Designing a minibinder against the addiction module toxin RelE

The target was the addiction module toxin RelE from Pasteurellaceae.

Target sequence: MYQVYSANKYIQEFIDKKVSDSDYQRLMDVLEFMPNTRPFWGVTRFKYIFLNGIFLLYEIDETNKLVVILGVKFNNERKTFNFTRTPTQIKTIQKWINS

Starting binder sequence: NKLLVEKLAKKVFKAAKKLLKKLKKAGKLTAKDVEELTEAFKRIIKYYAEKLENAKSAKEFAGYVTEMLKKIMSVIEGMLIENNNKEELEKFLQ

Predicted structure:
Amino acid sequence: MYQVYSANKYIQEFIDKKVSDSDYQRLMDVLEFMPNTRPFWGVTRFKYIFLNGIFLLYEIDETNKLVVILGVKFNNERKTFNFTRTPTQIKTIQKWINS
Amino acid sequence: NKLLVEKLAKKVFKAAKKLLKKLKKAGKLTAKDVEELTEAFKRIIKYYAEKLENAKSAKEFAGYVTEMLKKIMSVIEGMLIENNNKEELEKFLQ
């Protein structure tokens, strides 16, 4: 079983506000028990899951059995929310990549 | 109580794989999906087998069995929903 964390509080606050309890539970169950089965995001070492219009980007620390959520994006009816690469998120991702 | 838990784990695993075979035959899962879910079932069952062996009451034991079955169904359901959303995902990645 993997432990799942958000890379920062802004990602977690966004999830808490925007992701329904049922979608959250499905995402967590997949990430806790089968995170290494999902596809890679392009040519990066990051993986993603897409469920009910929710795009969730993450990385696995296999040694410590950790899943780190790096970003969350909705492709909902407004089409206004793109995956946001804020300077903070980009720095966090780059820090994890360069470890 | 290890023998009881081992017997239960084998029954749960077999029943879950039978469901996957039906879903594959119905075209709902690919062979790769079945392989991936089978590995997830092993992880779920291993996680709950320890809890079941250490359960302090019949109520606690039944609760862990219920949780284990819900997790198994949750990962199957997640994969089915994701497969149904593949066209939407392709648009999102454009």

All structures and outcomes here were computed rather than measured, with each design judged at its predicted binding interface.

1. Y47Q came out behind the starting design in the prediction. The replacement exchanged an aromatic ring in the binder's second helix for a smaller, polar amide. Neither sequence could be placed on the target with confidence, so no trustworthy contacts explained the difference. The starting design remained the incumbent.

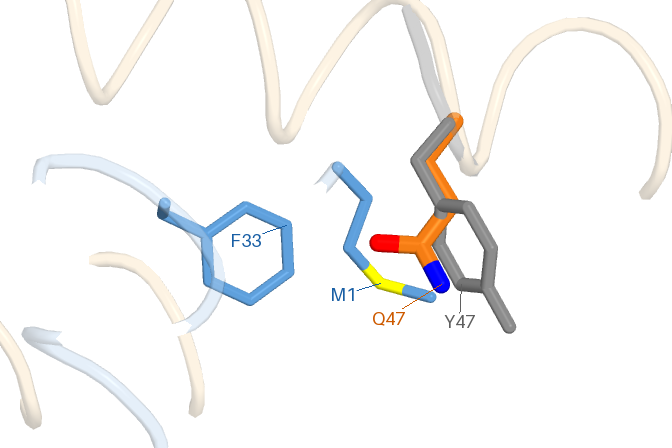
Y47Q is shown with target Met1 and Phe33, with the old side chain in gray, the new one in orange and target residues in blue. Only one of the repeated predictions is pictured each time, with dashes for its possible hydrogen bonds; the text goes by what most predictions agree on, which may be fewer bonds.

2. The E36R mutant was predicted to bind worse than the incumbent and was dropped. It reversed a charge in the second helix, putting a long, basic arginine where a glutamate had been. The binder's position was uncertain before and after, so the loss could not be tied to any target residue.

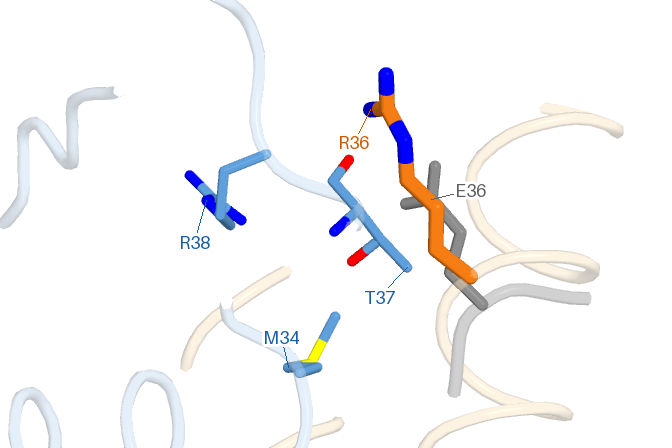
E36R is shown with target Met34, Thr37 and Arg38.

3. I44S scored below the incumbent. Serine offers much less nonpolar surface than isoleucine, which could have mattered to the second helix itself or to an interface. Without a reliable model of either complex, that remained a guess, and Ile44 stayed.

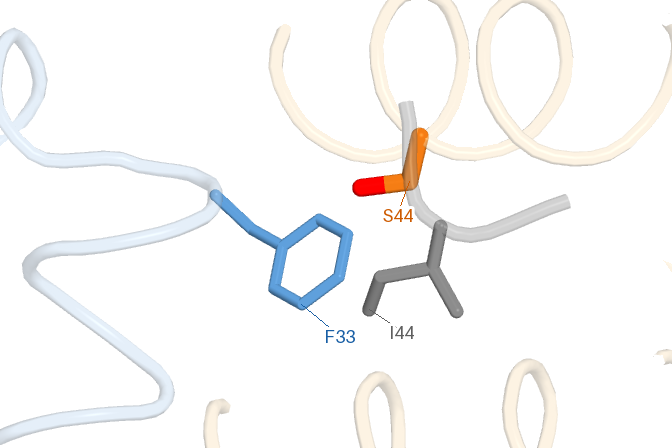
I44S is shown with target Phe33.

4. With N85K, predicted affinity decreased. A short, neutral amide in the binder's third helix became a long, positively charged side chain. Once again neither version found a convincing place on the target, so the cause was unclear and the incumbent stood.

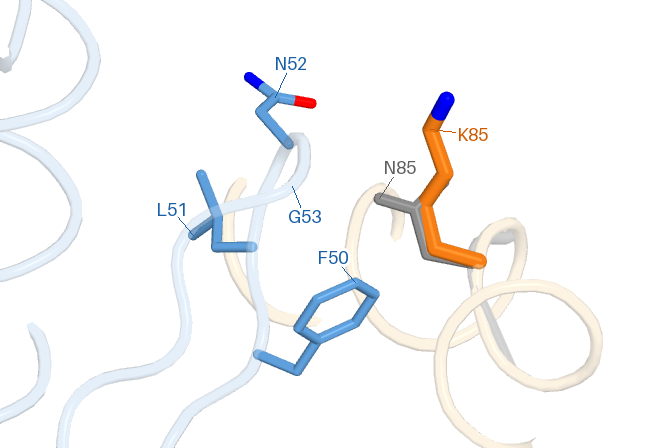
N85K is shown with target Phe50, Leu51, Asn52 and Gly53.

5. F92D came out behind in the prediction and was discarded. Near the end of the third helix, it traded a large hydrophobic ring for a small acid that is costly to bury. That was a drastic chemical change, but both complexes were too uncertain to show its effect on contacts.

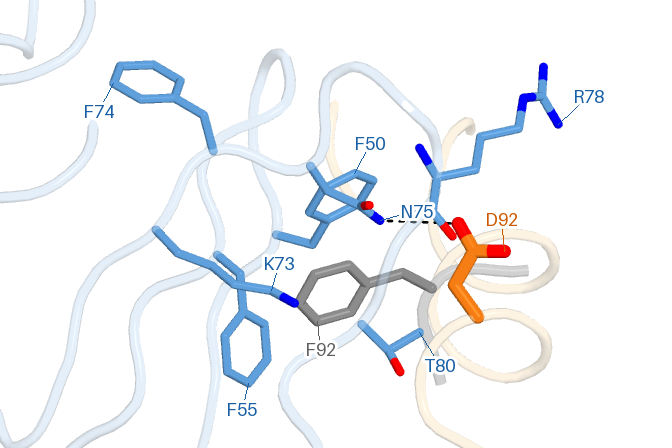
F92D is shown with target residues including Phe50, Phe55, Lys73 and Asn75.

6. The L37I mutant scored below the incumbent. This second-helix replacement preserved size and hydrophobicity while moving the side chain's branch next to the backbone, which generally suits a helix less well. No dependable binding arrangement emerged for either sequence.

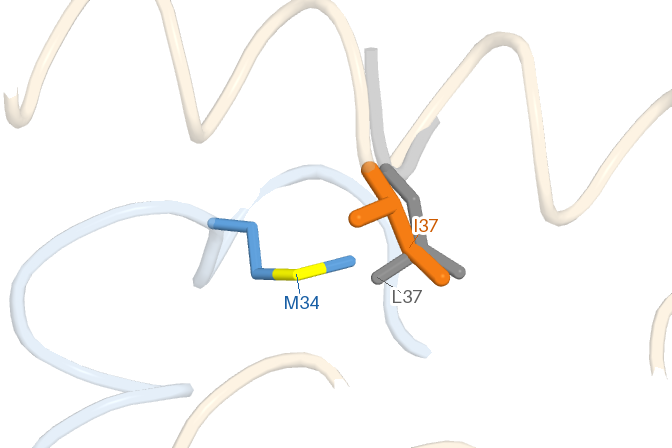
L37I is shown with target Met34.

7. L37V was also predicted to bind worse. Valine shares isoleucine's branching at the beta carbon, so the two results together suggested that this shape suited the position less well than leucine's. With the complex still unresolved, contacts could not confirm the idea. Leu37 was retained.

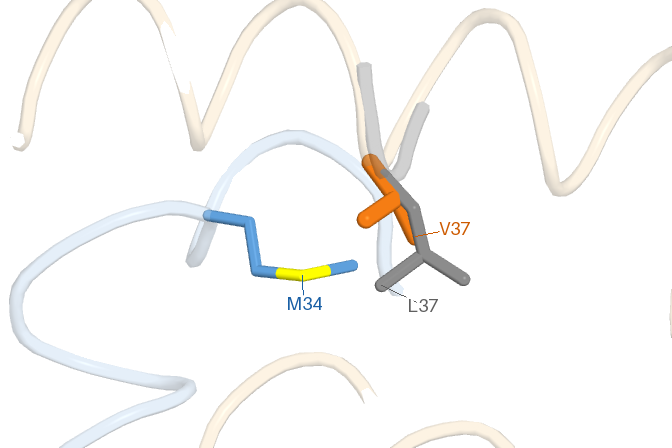
L37V is shown with target Met34.

8. G78V was predicted to bind better and became the incumbent. The binder now had a confident position on the target, with the new valine in its third helix resting against target Arg26, Val30 and Leu51. Glycine has no side chain to offer, whereas valine can fit against aliphatic residues and the hydrocarbon stem of an arginine. Filling that space probably gave the helix an anchor.

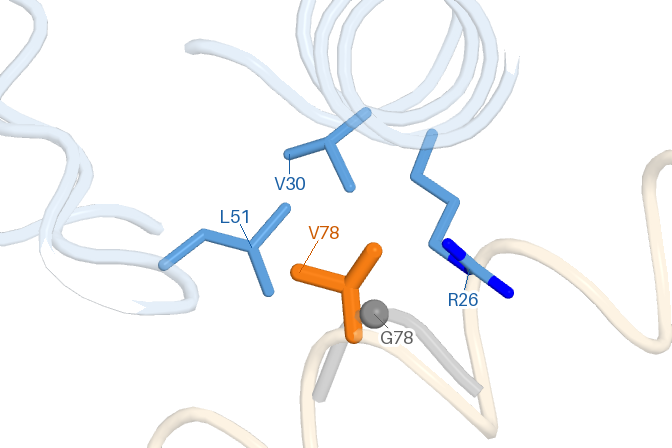
G78V is shown with target Arg26, Val30 and Leu51.

9. Y47R, E88L, L89I and L93F together scored below the incumbent, which was kept. In the incumbent, binder Tyr47 lay against target Phe33, and binder Glu88 touched target Phe50 and Asn75, hydrogen bonding to the latter. Binder Leu89 met target Tyr48 and Phe50, while binder Leu93 only grazed target Trp41. The mutant could no longer be placed reliably. Losing an aromatic contact, losing a hydrogen bond or reshaping the leucines might each have contributed, but none was tested alone.

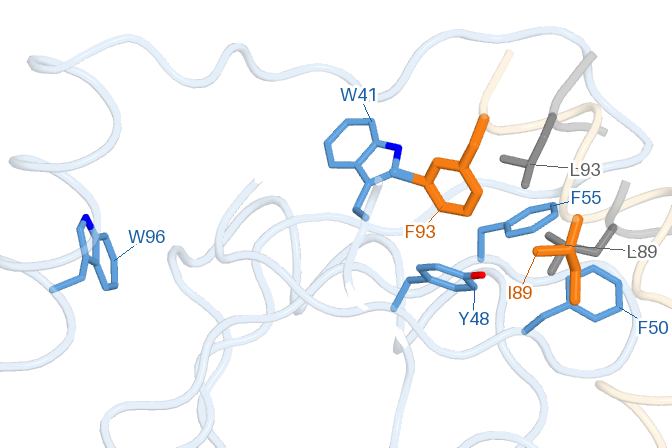
L93F and L89I are shown with target Trp41, Tyr48, Phe50, Phe55 and Trp96.

10. Predicted affinity decreased with V75T. Binder Val75, one turn from Val78 on the third helix, had nestled against target Asp29, Val30 and Met34, but with threonine the model lost confidence in the complex. The two side chains have nearly the same shape, differing by a hydroxyl in place of a methyl. The likely problem was therefore polarity in a largely greasy site, and the valine stayed.

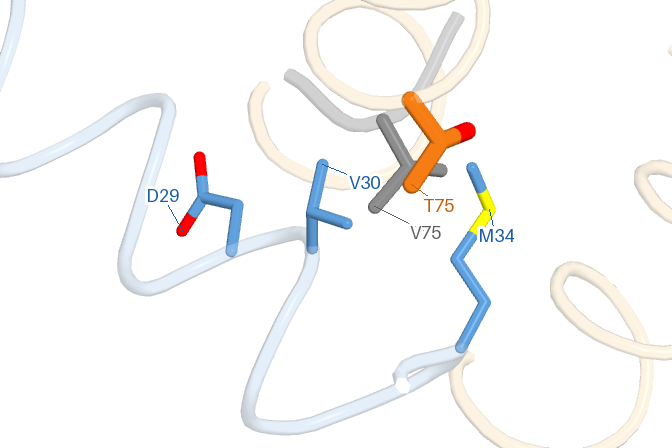
V75T is shown with target Asp29, Val30 and Met34.

11. R43D came out about level with the incumbent in the prediction and was not adopted. Binder Arg43, in the second helix, had leaned on target Phe33 and hydrogen bonded to its backbone, while the aspartate only brushed that residue. Elsewhere, binder Lys71 gained a salt bridge with target Glu32, and binder Glu88 lost its hydrogen bond to target Asn75. Either these changes offset one another or the arginine had contributed little.

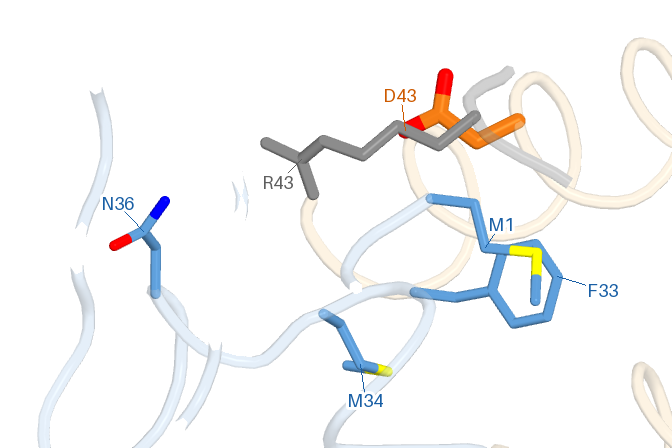
R43D is shown with target Met1, Phe33, Met34 and Asn36.

12. I44M left predicted affinity essentially unchanged, so the incumbent kept its isoleucine. Both side chains sat against the ring of target Phe33. That contact apparently accepted either a branched or a flexible hydrophobic partner. The earlier decline with serine fitted a preference for nonpolar bulk here, although it came from a design whose position was uncertain.

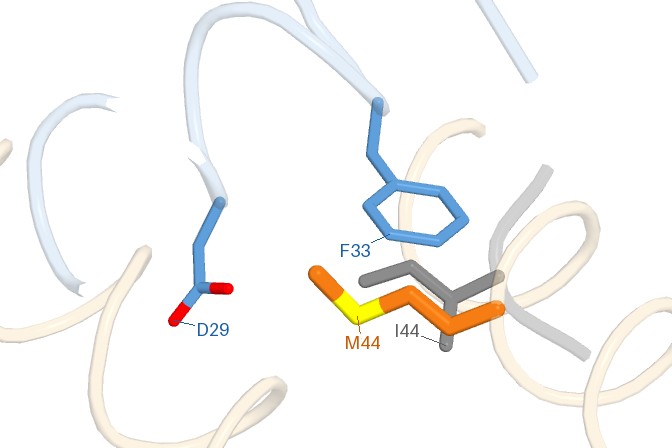
I44M is shown with target Asp29 and Phe33.

13. The mutant combining K71I, E82P, N85D and F92H was predicted to bind far worse and was rejected. Binder Lys71 had contacted target Asp29 and Phe33, forming a salt bridge with the aspartate, and binder Glu82 had paired with target Arg38. Binder Asn85 had touched target Phe50, and binder Phe92 had sat among target Phe50, Phe55, Lys73 and Asn75. No credible complex remained. The replacements removed both charge pairs, put a proline into the third helix and made the ring at 92 more polar, but the blame could not be divided among them.

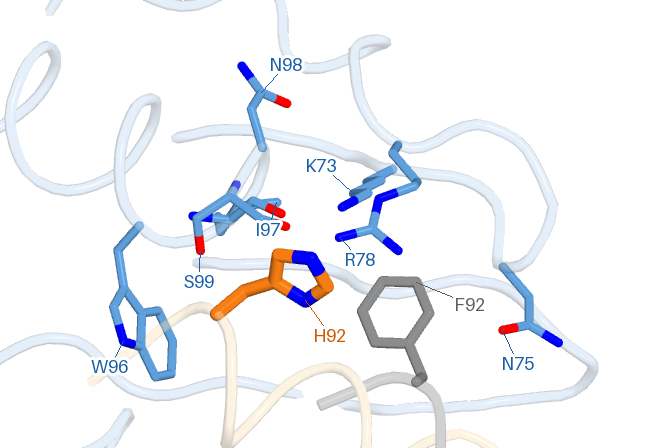
F92H is shown on the mutant laid onto the earlier design's pose, with target residues including Lys73, Asn75, Arg78 and Trp96.

14. E36D, L37F, K71V and F92L, made together, came out behind in the prediction, and none was carried forward from this mutant. Binder Glu36 had touched target Thr37 and formed a salt bridge with target Arg38, while binder Leu37 lay against target Met34. The replacements shortened that acid, enlarged that leucine, removed the binder lysine paired with target Asp29, and took away the ring beside target Phe50 and Phe55. The binder's placement became uncertain, with no single replacement identifiable as the cause.

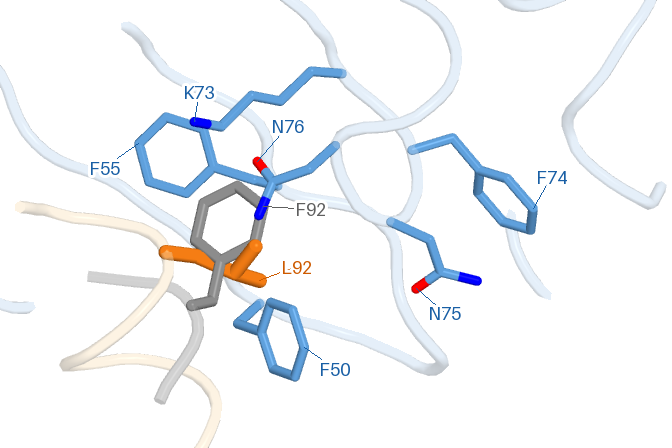
F92L is shown with target residues including Phe50, Phe55, Lys73 and Asn75.

15. L80V scored above the incumbent and took its place. Neither leucine nor valine at this third-helix position kept up any contact with the target, so the contacts did not explain the gain. The smaller side chain may have adjusted how the binder's own helices fitted together, but that was speculation.

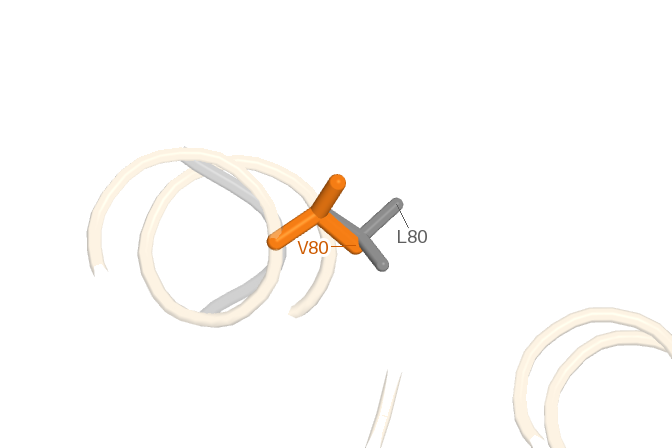
L80V is shown with no target residue close enough to be drawn.

16. With V78N, predicted affinity decreased sharply, and the valine was kept. Binder Val78 had fitted against target Arg26, Val30 and Leu51, whereas the asparagine mutant had no well-defined place on the target. Asparagine is similar in size, but its amide needs hydrogen-bond partners that valine and leucine side chains cannot supply. Taken with the original glycine, this suggested that the site needed a side chain, and specifically a nonpolar one.

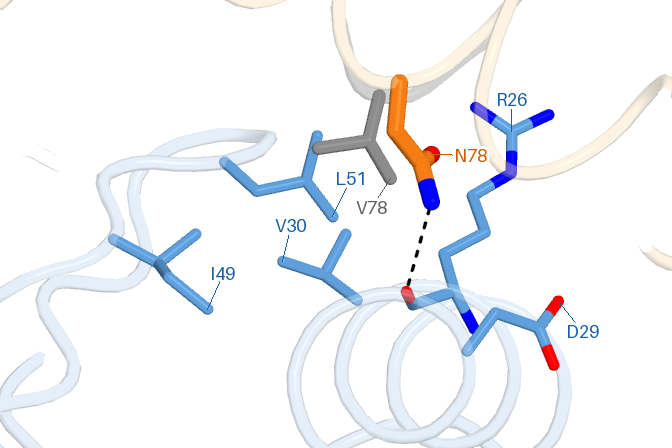
V78N is shown with target Arg26, Asp29, Val30, Ile49 and Leu51.

17. N85E came out ahead in the prediction and became the incumbent. The glutamate kept the asparagine's contact with target Phe50 and added a hydrogen bond to the backbone of target Asn52. Farther along the helix, binder Ser74 came into contact with target Arg26. Glutamate's extra reach and its ability to accept a hydrogen bond plausibly explained the gain. Lysine, which had fared worse here, has length but no acceptor, and the shorter aspartate had been tried only among other replacements.

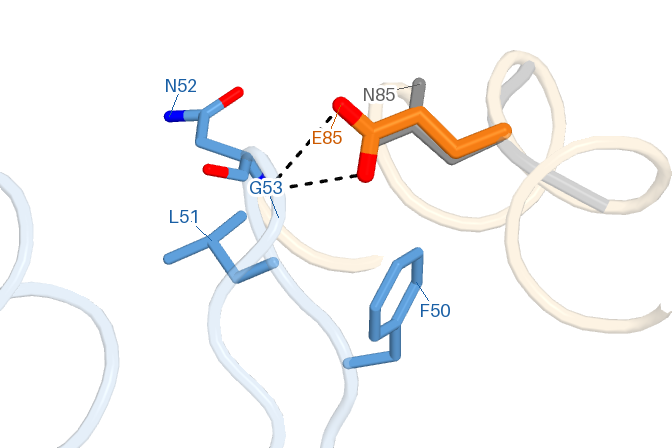
N85E is shown with target Phe50, Leu51, Asn52 and Gly53.

18. E36D, this time alone, was predicted to bind better and was carried forward. In the incumbent, binder Glu36 touched target Thr37 but no longer showed its earlier salt bridge with target Arg38. The aspartate made the same Thr37 contact, so the contacts left the improvement unexplained. A short acid may have suited the neighborhood of that target arginine, consistent with the poorer result for E36R. The outcome also showed that a helpful replacement could be hidden in a losing combination such as mutant 14, albeit on a different incumbent.

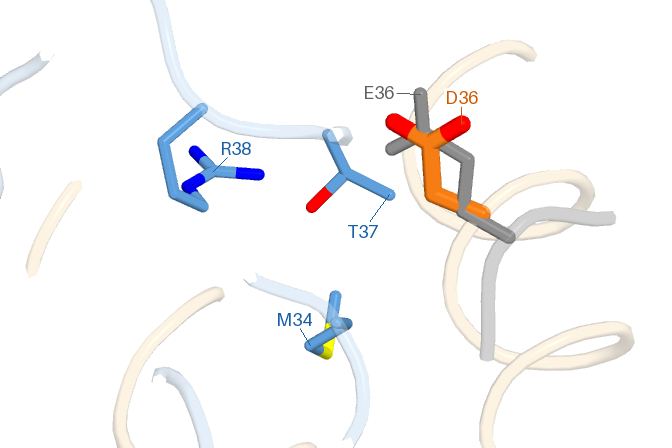
E36D is shown with target Met34, Thr37 and Arg38.

19. L4R, R43N, M79I and N84R together scored above the incumbent and were all kept. Binder position 4, in the first helix, and position 84, in the third, had no lasting target contact before or after. Binder Ile79 lay against target Met34 and Arg38, as the methionine had. Binder Asn43 gave up the arginine's hydrogen bond to the backbone of target Phe33 and only skimmed that residue, agreeing with R43D that the bond was dispensable. The contacts offered no clear reason for the gain, and no replacement could take individual credit.

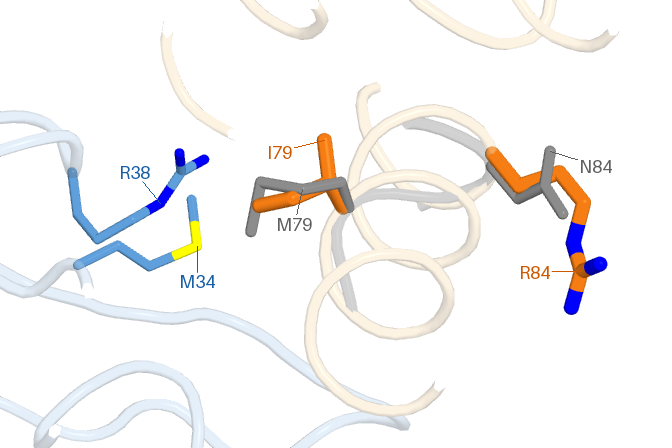
M79I and N84R are shown with target Met34 and Arg38.

Mutant 19 was the best design overall. It carried L4R, E36D, R43N, G78V, M79I, L80V, N84R and N85E, had a confidently modelled interface, and was predicted to bind far better than the starting design.

Final binder sequence: NKLRVEKLAKKVFKAAKKLLKKLKKAGKLTAKDVEDLTEAFKNIIKYYAEKLENAKSAKEFAGYVTEMLKKIMSVIEVIVIENREKEELEKFLQ

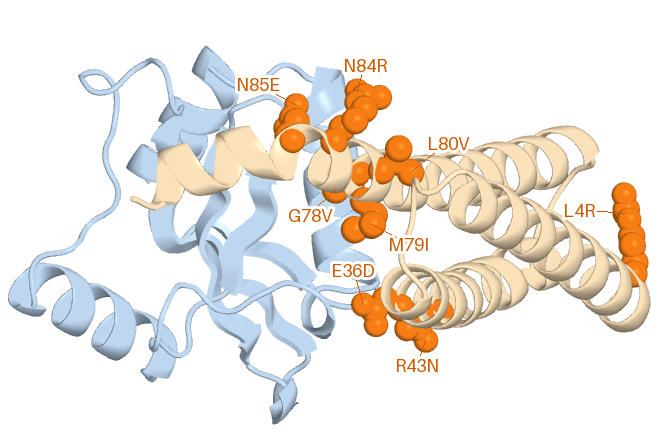
The whole final complex is shown with the target in pale blue, the binder in pale orange and the side chains that differ from the start as orange spheres.

For this target, the predictions favored a hydrophobic face on the binder's third helix. The clearest requirements were compact, nonpolar side chains at binder positions 78 and 75, where valines covered target Val30 and its neighbors Leu51 and Met34. Binder Ile79 and Ile81 extended that patch. From the second helix, Leu37 and Ala40 met target Met34, while Tyr47 and a hydrophobic residue at 44, either isoleucine or methionine, met target Phe33. Binder Leu89, Phe92 and Leu93 lay on the target's strands around Tyr48, Phe50 and Phe55. Every mutant lacking Phe92 fared worse, though its only solo test came before the complex was well defined.

Around these patches, the predictions favored complementary polar groups. Glutamate at binder position 85 reached the backbone of target Asn52, and aspartate was preferred at 36, beside target Thr37. The final model also paired binder Lys71 and Ser74 with target Asp29, binder Glu77 with target Arg26, binder Glu82 with target Arg38 and the Phe50 backbone, and binder Glu88 with target Asn75, although none of these was tested alone. Binder position 43 was forgiving, and valine was preferred to leucine at 80 despite making no steady target contact.

The predictions argued most clearly against glycine or asparagine at binder position 78 and threonine at 75. With weaker structural support, they also disfavored positive charge at 36 or 85, beta-branched residues at 37, polar replacements at 44, 47 or 92, and combinations that removed the salt bridges of the third helix.